Q: What are the sequences?

A: The target is a DUF4406 domain-containing protein from Actinomyces: MRLYIAGPITGTDDFQAAFSNAAKDLREAGYDVRNPAAISPDAAMEKRRPRDTSWQMWMRVTTAMLATCDGVALLPGWRASRGAMVEADWAEAIGLPVMEIDDWLEERRYA

The starting minibinder has 81 residues: SRDATAGMSPEEQRAVRREMRERIARRAQEHIERRRRLGQDKPRIMTILRNYISVAELAAAGKVELSYDQLQRMYAYLDRV

Predicted complex (target, then binder):
């Protein structure tokens, strides 16, 4: 089961550490993980359209990653993140389970 | 699924996935135009609808790999609304 991590990036100090720690916890619990904070700017540029803003490019890239996943793990503070709110709504629209990270870890304890 | 891809050759499965990507893009665009016409085009909803088109285009360009089931769940939402 592959999980996409959604959470605040813009304006969040040490967001890469928060995403990396979440990815580690989920992987240790036995999930496959896709971490959008680990996408390099160079890899993102391969999906950029000529008229994309930075936000539009990253939205395109991260949504493509999300589309390959089976669920979404929400980090603390996700409700304050415009990007995470869009990703959560889109995932729910395509019928994916969307839960906070602690709920995913609890699910694995009883699996 | 049992209906669309059961027993198909790899070539037939690729053709079905191509058709599904085209349906996703077409249906999402129809929703976008309808919402614009009705004044129901708030930014978050329009971003969500454009994301369907964006993913379908990246898949068609070979820049993301999507299974039939992944495409079907995208289309199923667009078809219901």

Q: Where do they meet?

A: The binder's second and third helices and their connecting loop cover a mostly helical site. There the target presents nonpolar Met59, Ala67, Trp90, Ala93 and Ile94, along with Thr63 and charged Arg49, Arg60 and Asp89. All structures here, and all verdicts on binding, come from computation rather than measurement.

Q: What does the binder mutation R73I do?

A: It is predicted to weaken binding sharply. In helix 3, Arg73 hydrogen-bonds to the target backbone at Ala67 and Cys69 and leans on Leu96. Isoleucine cannot make those side-chain bonds, and the variant has no reliable placement.

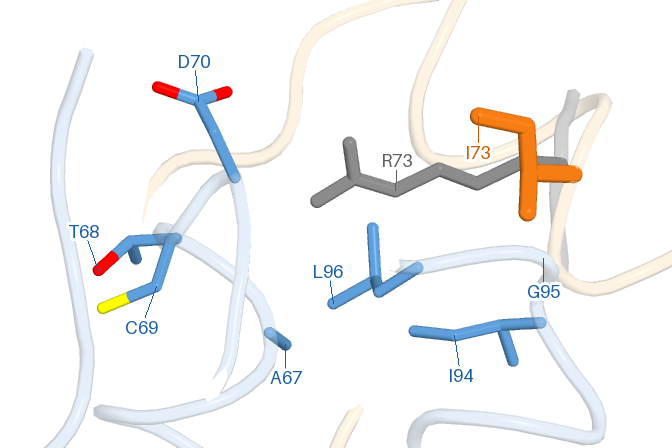
R73I overlaid on the earlier pose near target Ala67, Cys69 and Leu96, with the old side chain gray, the new one orange and target residues blue. Each close-up shows one of several predicted models, with close polar atoms joined by dashes; the text follows the consensus of the predictions, so the two can differ.

Q: And R73Y?

A: It too scores far below the start, with no dependable binding mode. Tyrosine can donate a hydrogen bond, but probably cannot replace arginine's flexible reach and charged tip.

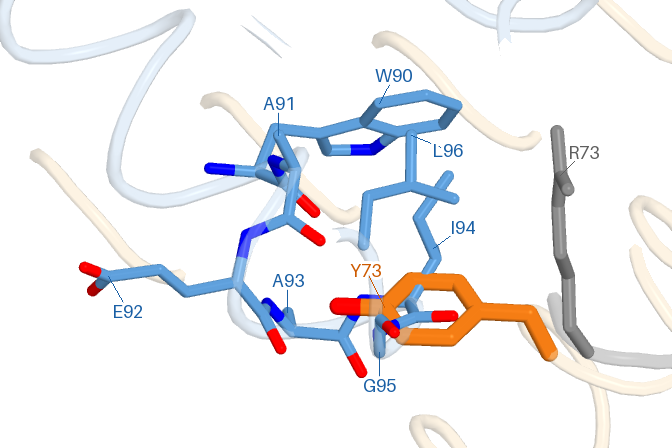
R73Y overlaid on the earlier pose near target Ile94 and Leu96.

Q: What about K63R+L66G, in the loop?

A: The pair is predicted to be strongly deleterious. Lys63 bonds to the backbone of target Glu46, and Leu66 rests against Ala67 and Thr68. Glycine removes a nonpolar side chain and may loosen the loop, but the variant's placement is uncertain and neither mutation is isolated.

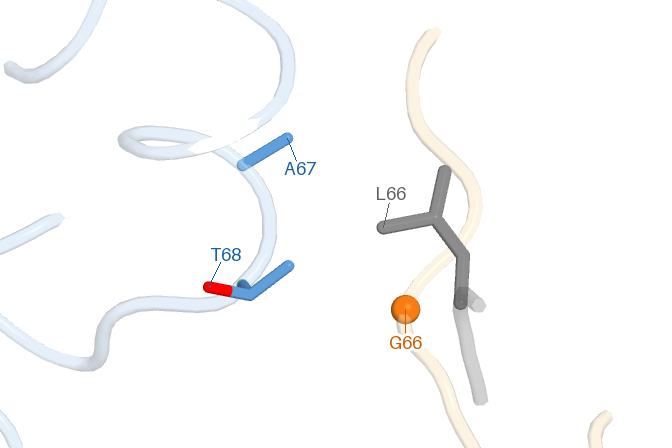
L66G beside target Ala67 and Thr68.

Q: How does L58A fare?

A: It is expected to be a much weaker binder. Leu58, in helix 2, lies against target Lys47 and Arg60, whose long stems offer nonpolar surface. Alanine is probably too short to cover them, and no convincing complex emerges.

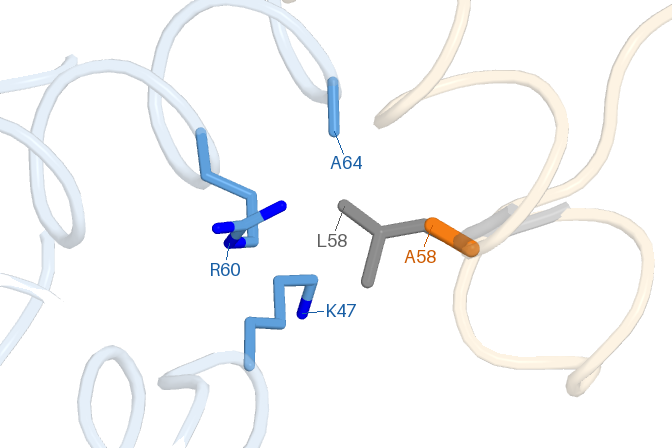
L58A overlaid on the earlier pose near target Lys47 and Arg60.

Q: And M74E+R80Q, in helix 3?

A: This step is predicted to diminish binding greatly. Met74 touches target Trp90, while Arg80 only grazes Ala93. A charge against the aromatic ring may be costly, though the pose is unresolved and either mutation could contribute.

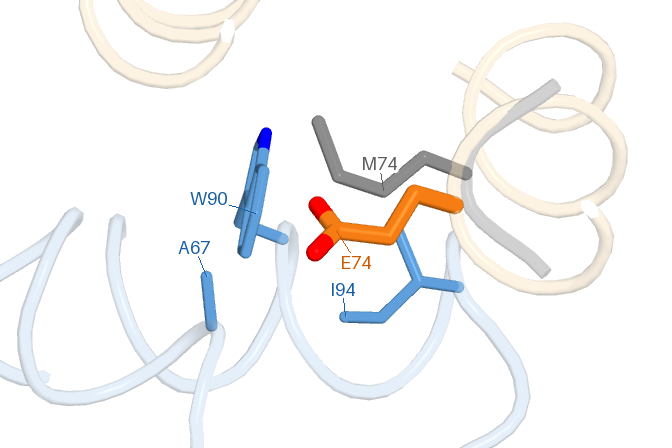
M74E overlaid on the earlier pose near target Trp90 and Ile94.

Q: What happens with N51L+I53L, in helix 2?

A: This is predicted to strengthen binding, and it becomes the current lead. Asn51 touches target Met59, Thr63 and Trp90, hydrogen-bonding to Thr63. Leucine gives up the bond but keeps those neighbours and adds Arg60, plausibly suiting a largely nonpolar patch. Position 53 has no lasting target contact either way, though this step cannot separate the two.

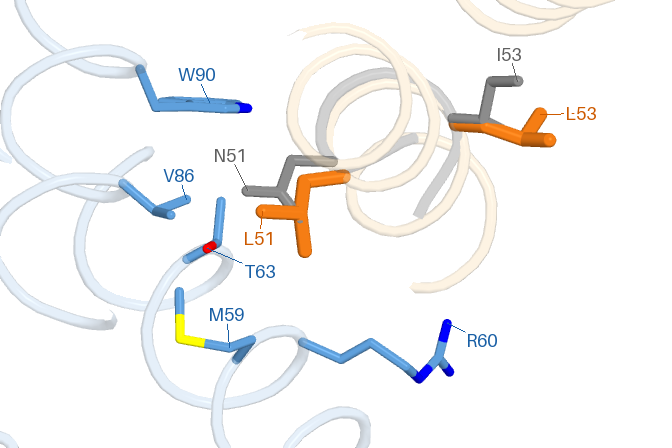
N51L+I53L with target Met59, Arg60, Thr63 and Trp90.

Q: What about T47R?

A: It is predicted to be neutral, so the current lead stays. Thr47, in helix 2, only brushes target Trp55 and Val86. Arginine settles against Val86 but approaches the positive Arg82, and the effects may cancel.

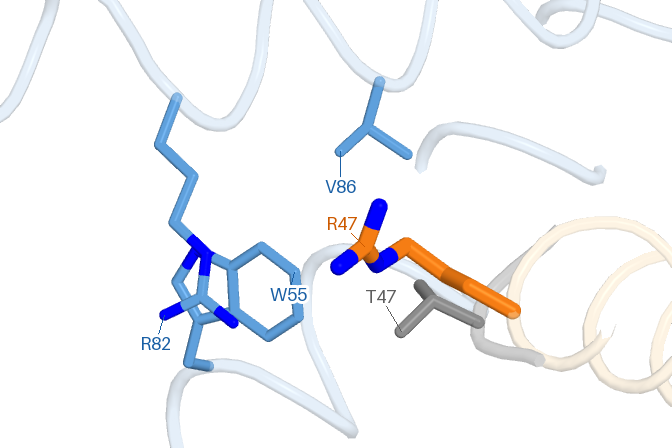
T47R near target Trp55, Arg82 and Val86.

Q: And M74F?

A: It is predicted to boost binding and is carried forward. Where methionine touches target Trp90, phenylalanine meets Ala93 and Ile94, with a main-chain hydrogen bond to Ala93. The larger ring may fill this nonpolar area better, even as binder Tyr52 draws away from Trp90 and Ile94.

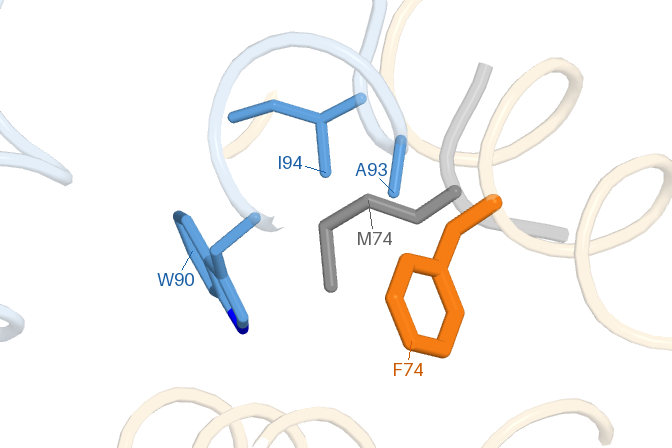
M74F near target Trp90, Ala93 and Ile94, with the old binder overlaid on the new pose.

Q: What does R44D do?

A: It scores far below the current lead. Arg44, in helix 2, forms a salt bridge with target Asp89. Aspartate holds no lasting contact and the binder shifts, probably because attraction gives way to repulsion.

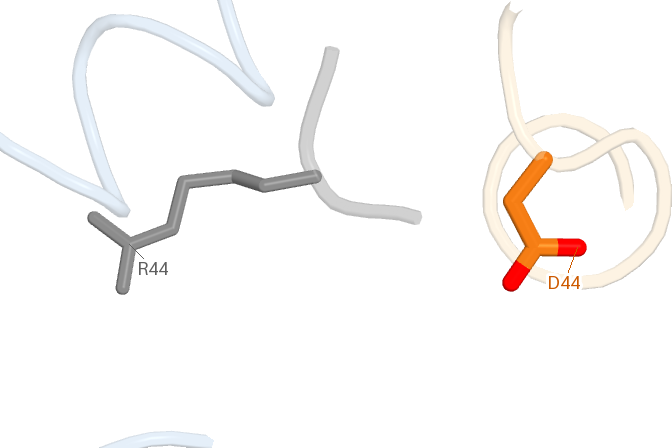
R44D, with the old binder overlaid on the new pose and no target residue close enough to draw.

Q: How about L51N+Y52I?

A: Binding is predicted to be about unchanged, and the pair is not kept. Leu51 touches target Met59, Arg60 and Thr63, whereas asparagine meets Thr63 and Trp90. Ile52 sits against Trp90, which tyrosine only skims, and the binder moves. A loss and a gain could be offsetting each other.

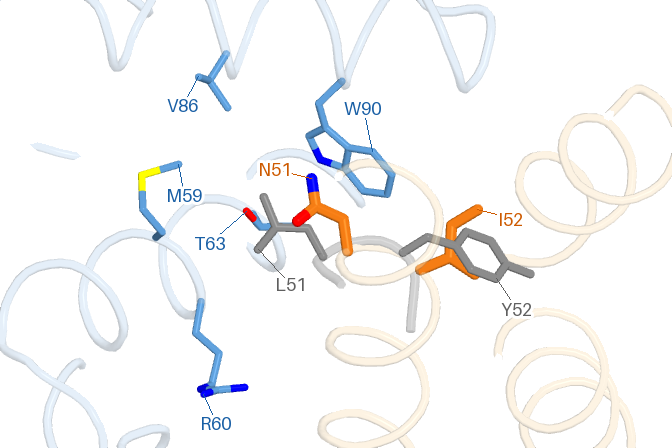
L51N+Y52I with target Met59, Arg60, Thr63 and Trp90.

Q: And E57D, in helix 2?

A: It scores level with the current lead and is not adopted. Both acids form a salt bridge with target Arg49, so the shorter side chain appears sufficient.

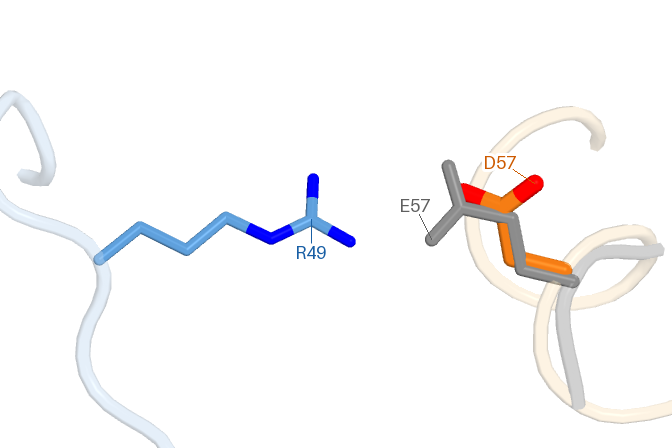
E57D beside target Arg49.

Q: What about Y52K+E57D?

A: This is expected to be a far weaker binder. Tyr52 skims target Trp90 and Glu57 pairs with Arg49, but the variant cannot be placed reliably. Since E57D alone is neutral, suspicion falls on lysine, whose charge may suit the surroundings of Trp90 poorly.

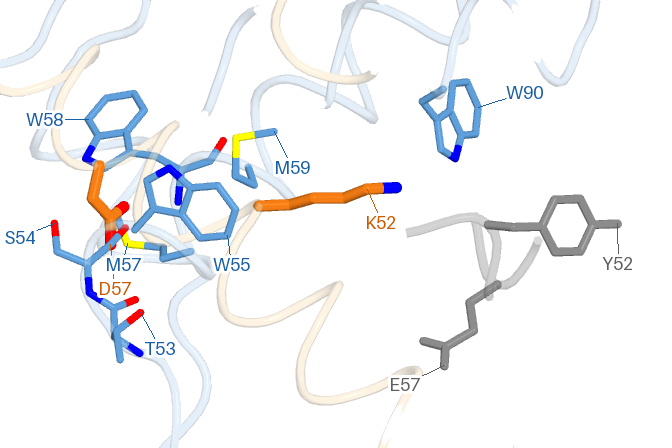
Y52K+E57D overlaid on the earlier pose near target Trp55, Met59 and Trp90.

Q: And Y52I alone?

A: It is predicted to be beneficial and becomes the current lead. Compact, nonpolar isoleucine rests on target Trp90 where tyrosine hardly reaches it. The binder shifts, bringing its Ile48 against Ala93 and its Ser54 into a hydrogen bond with Arg60. Because adding L51N erases this gain, leucine appears preferable at 51.

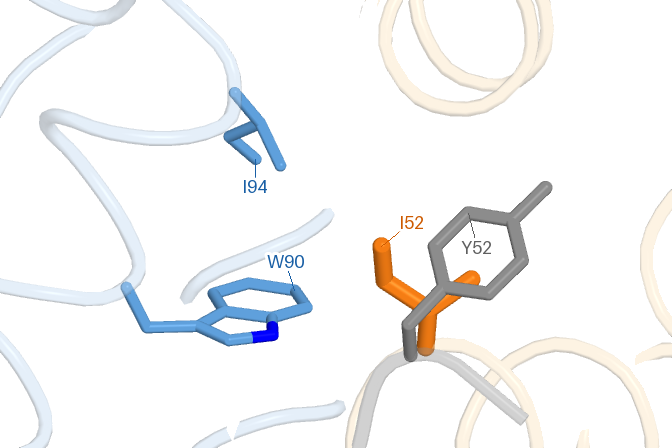
Y52I beside target Trp90 and Ile94.

Q: What does Y77D do?

A: It is predicted to weaken binding. Tyr77, in helix 3, covers target Ala93. Aspartate touches Ile94 instead, and binder Arg80 loses its hydrogen bond to the Ala93 backbone. A small acid is probably a poor match for this nonpolar surface.

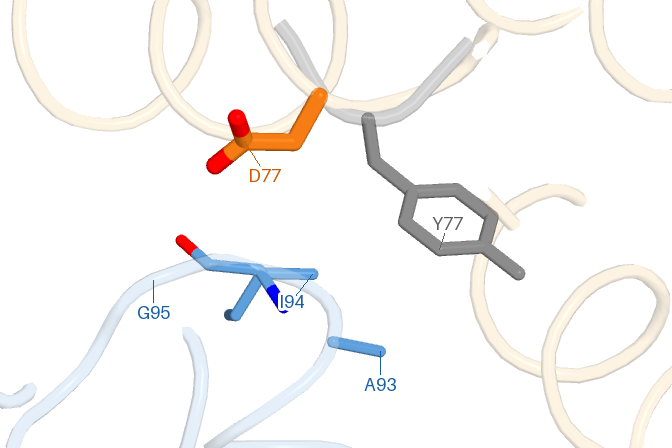
Y77D near target Ala93 and Ile94.

Q: And V55P+L66A?

A: The pair scores far below the current lead, without a trustworthy pose. Val55 nestles against target Thr63 and Trp90, and Leu66 against Ala67. Proline may distort helix 2 and alanine trims the loop's contact, but their shares are unknown.

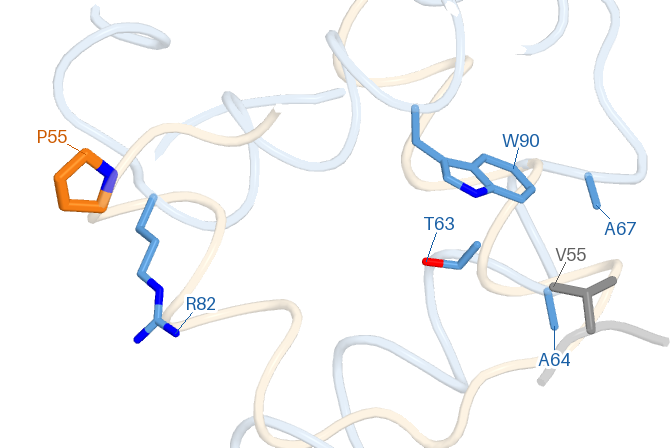
V55P overlaid on the earlier pose near target Thr63 and Trp90.

Q: What about I52R+L58D?

A: It is predicted to diminish binding severely. Arg52 keeps isoleucine's contact with target Trp90 and pairs with Asp89, while Asp58 trades leucine's contacts with Lys47 and Arg60 for a salt bridge to Arg49. The binder shifts, and its Arg44 loses Asp89. The new ion pairs apparently do not repay the losses, though neither mutation is isolated.

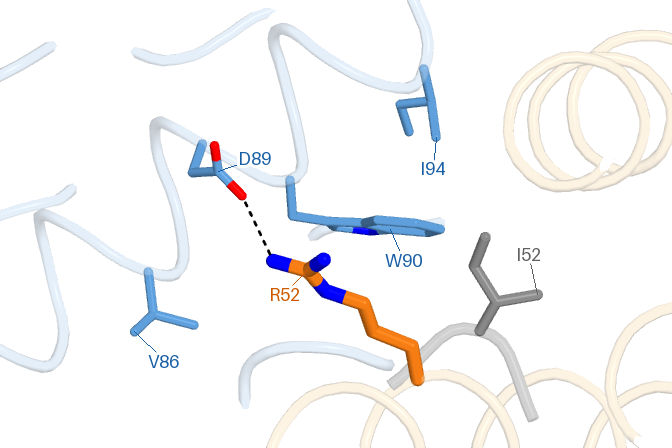
I52R near target Asp89 and Trp90.

Q: Which design comes out best?

A: The one carrying N51L+Y52I+I53L+M74F, which is expected to be a much stronger binder than the start and has a confidently modelled interface: SRDATAGMSPEEQRAVRREMRERIARRAQEHIERRRRLGQDKPRIMTILRLILSVAELAAAGKVELSYDQLQRFYAYLDRV

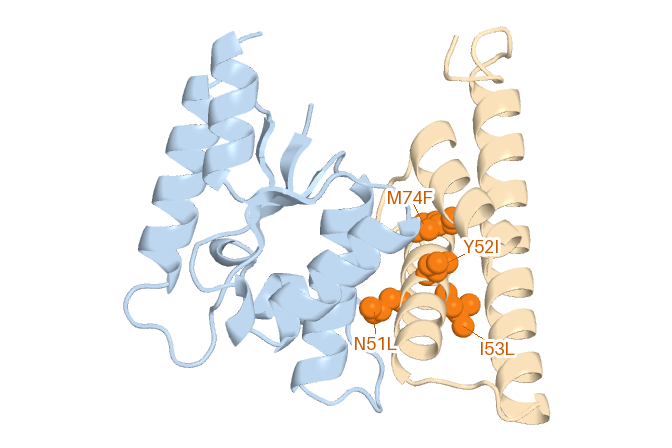
The final complex, with the target pale blue, the binder pale orange and side chains that differ from the start as orange spheres.

Q: So what does this target want from a binder?

A: The predictions favor a nonpolar cluster around target Trp90, formed by binder Ile48, Leu51, Ile52, Val55 and Phe74. Leucine is preferred to asparagine at 51, isoleucine to tyrosine at 52, and phenylalanine to methionine at 74. Leu58 covers target Lys47 and Arg60, and Tyr77 covers Ala93.

Around that cluster, they favor binder Arg44 facing target Asp89 and binder Arg73 reaching the backbone at Cys69 and the charge of Asp70. Either acid serves at 57 opposite Arg49, and 47 accepts threonine or arginine.

They disfavor isoleucine or tyrosine at 73, alanine at 58, and aspartate at 44 or 77. On evidence from paired mutations only, they also argue against charge at 52, 58 or 74, proline at 55, and shrinking Leu66.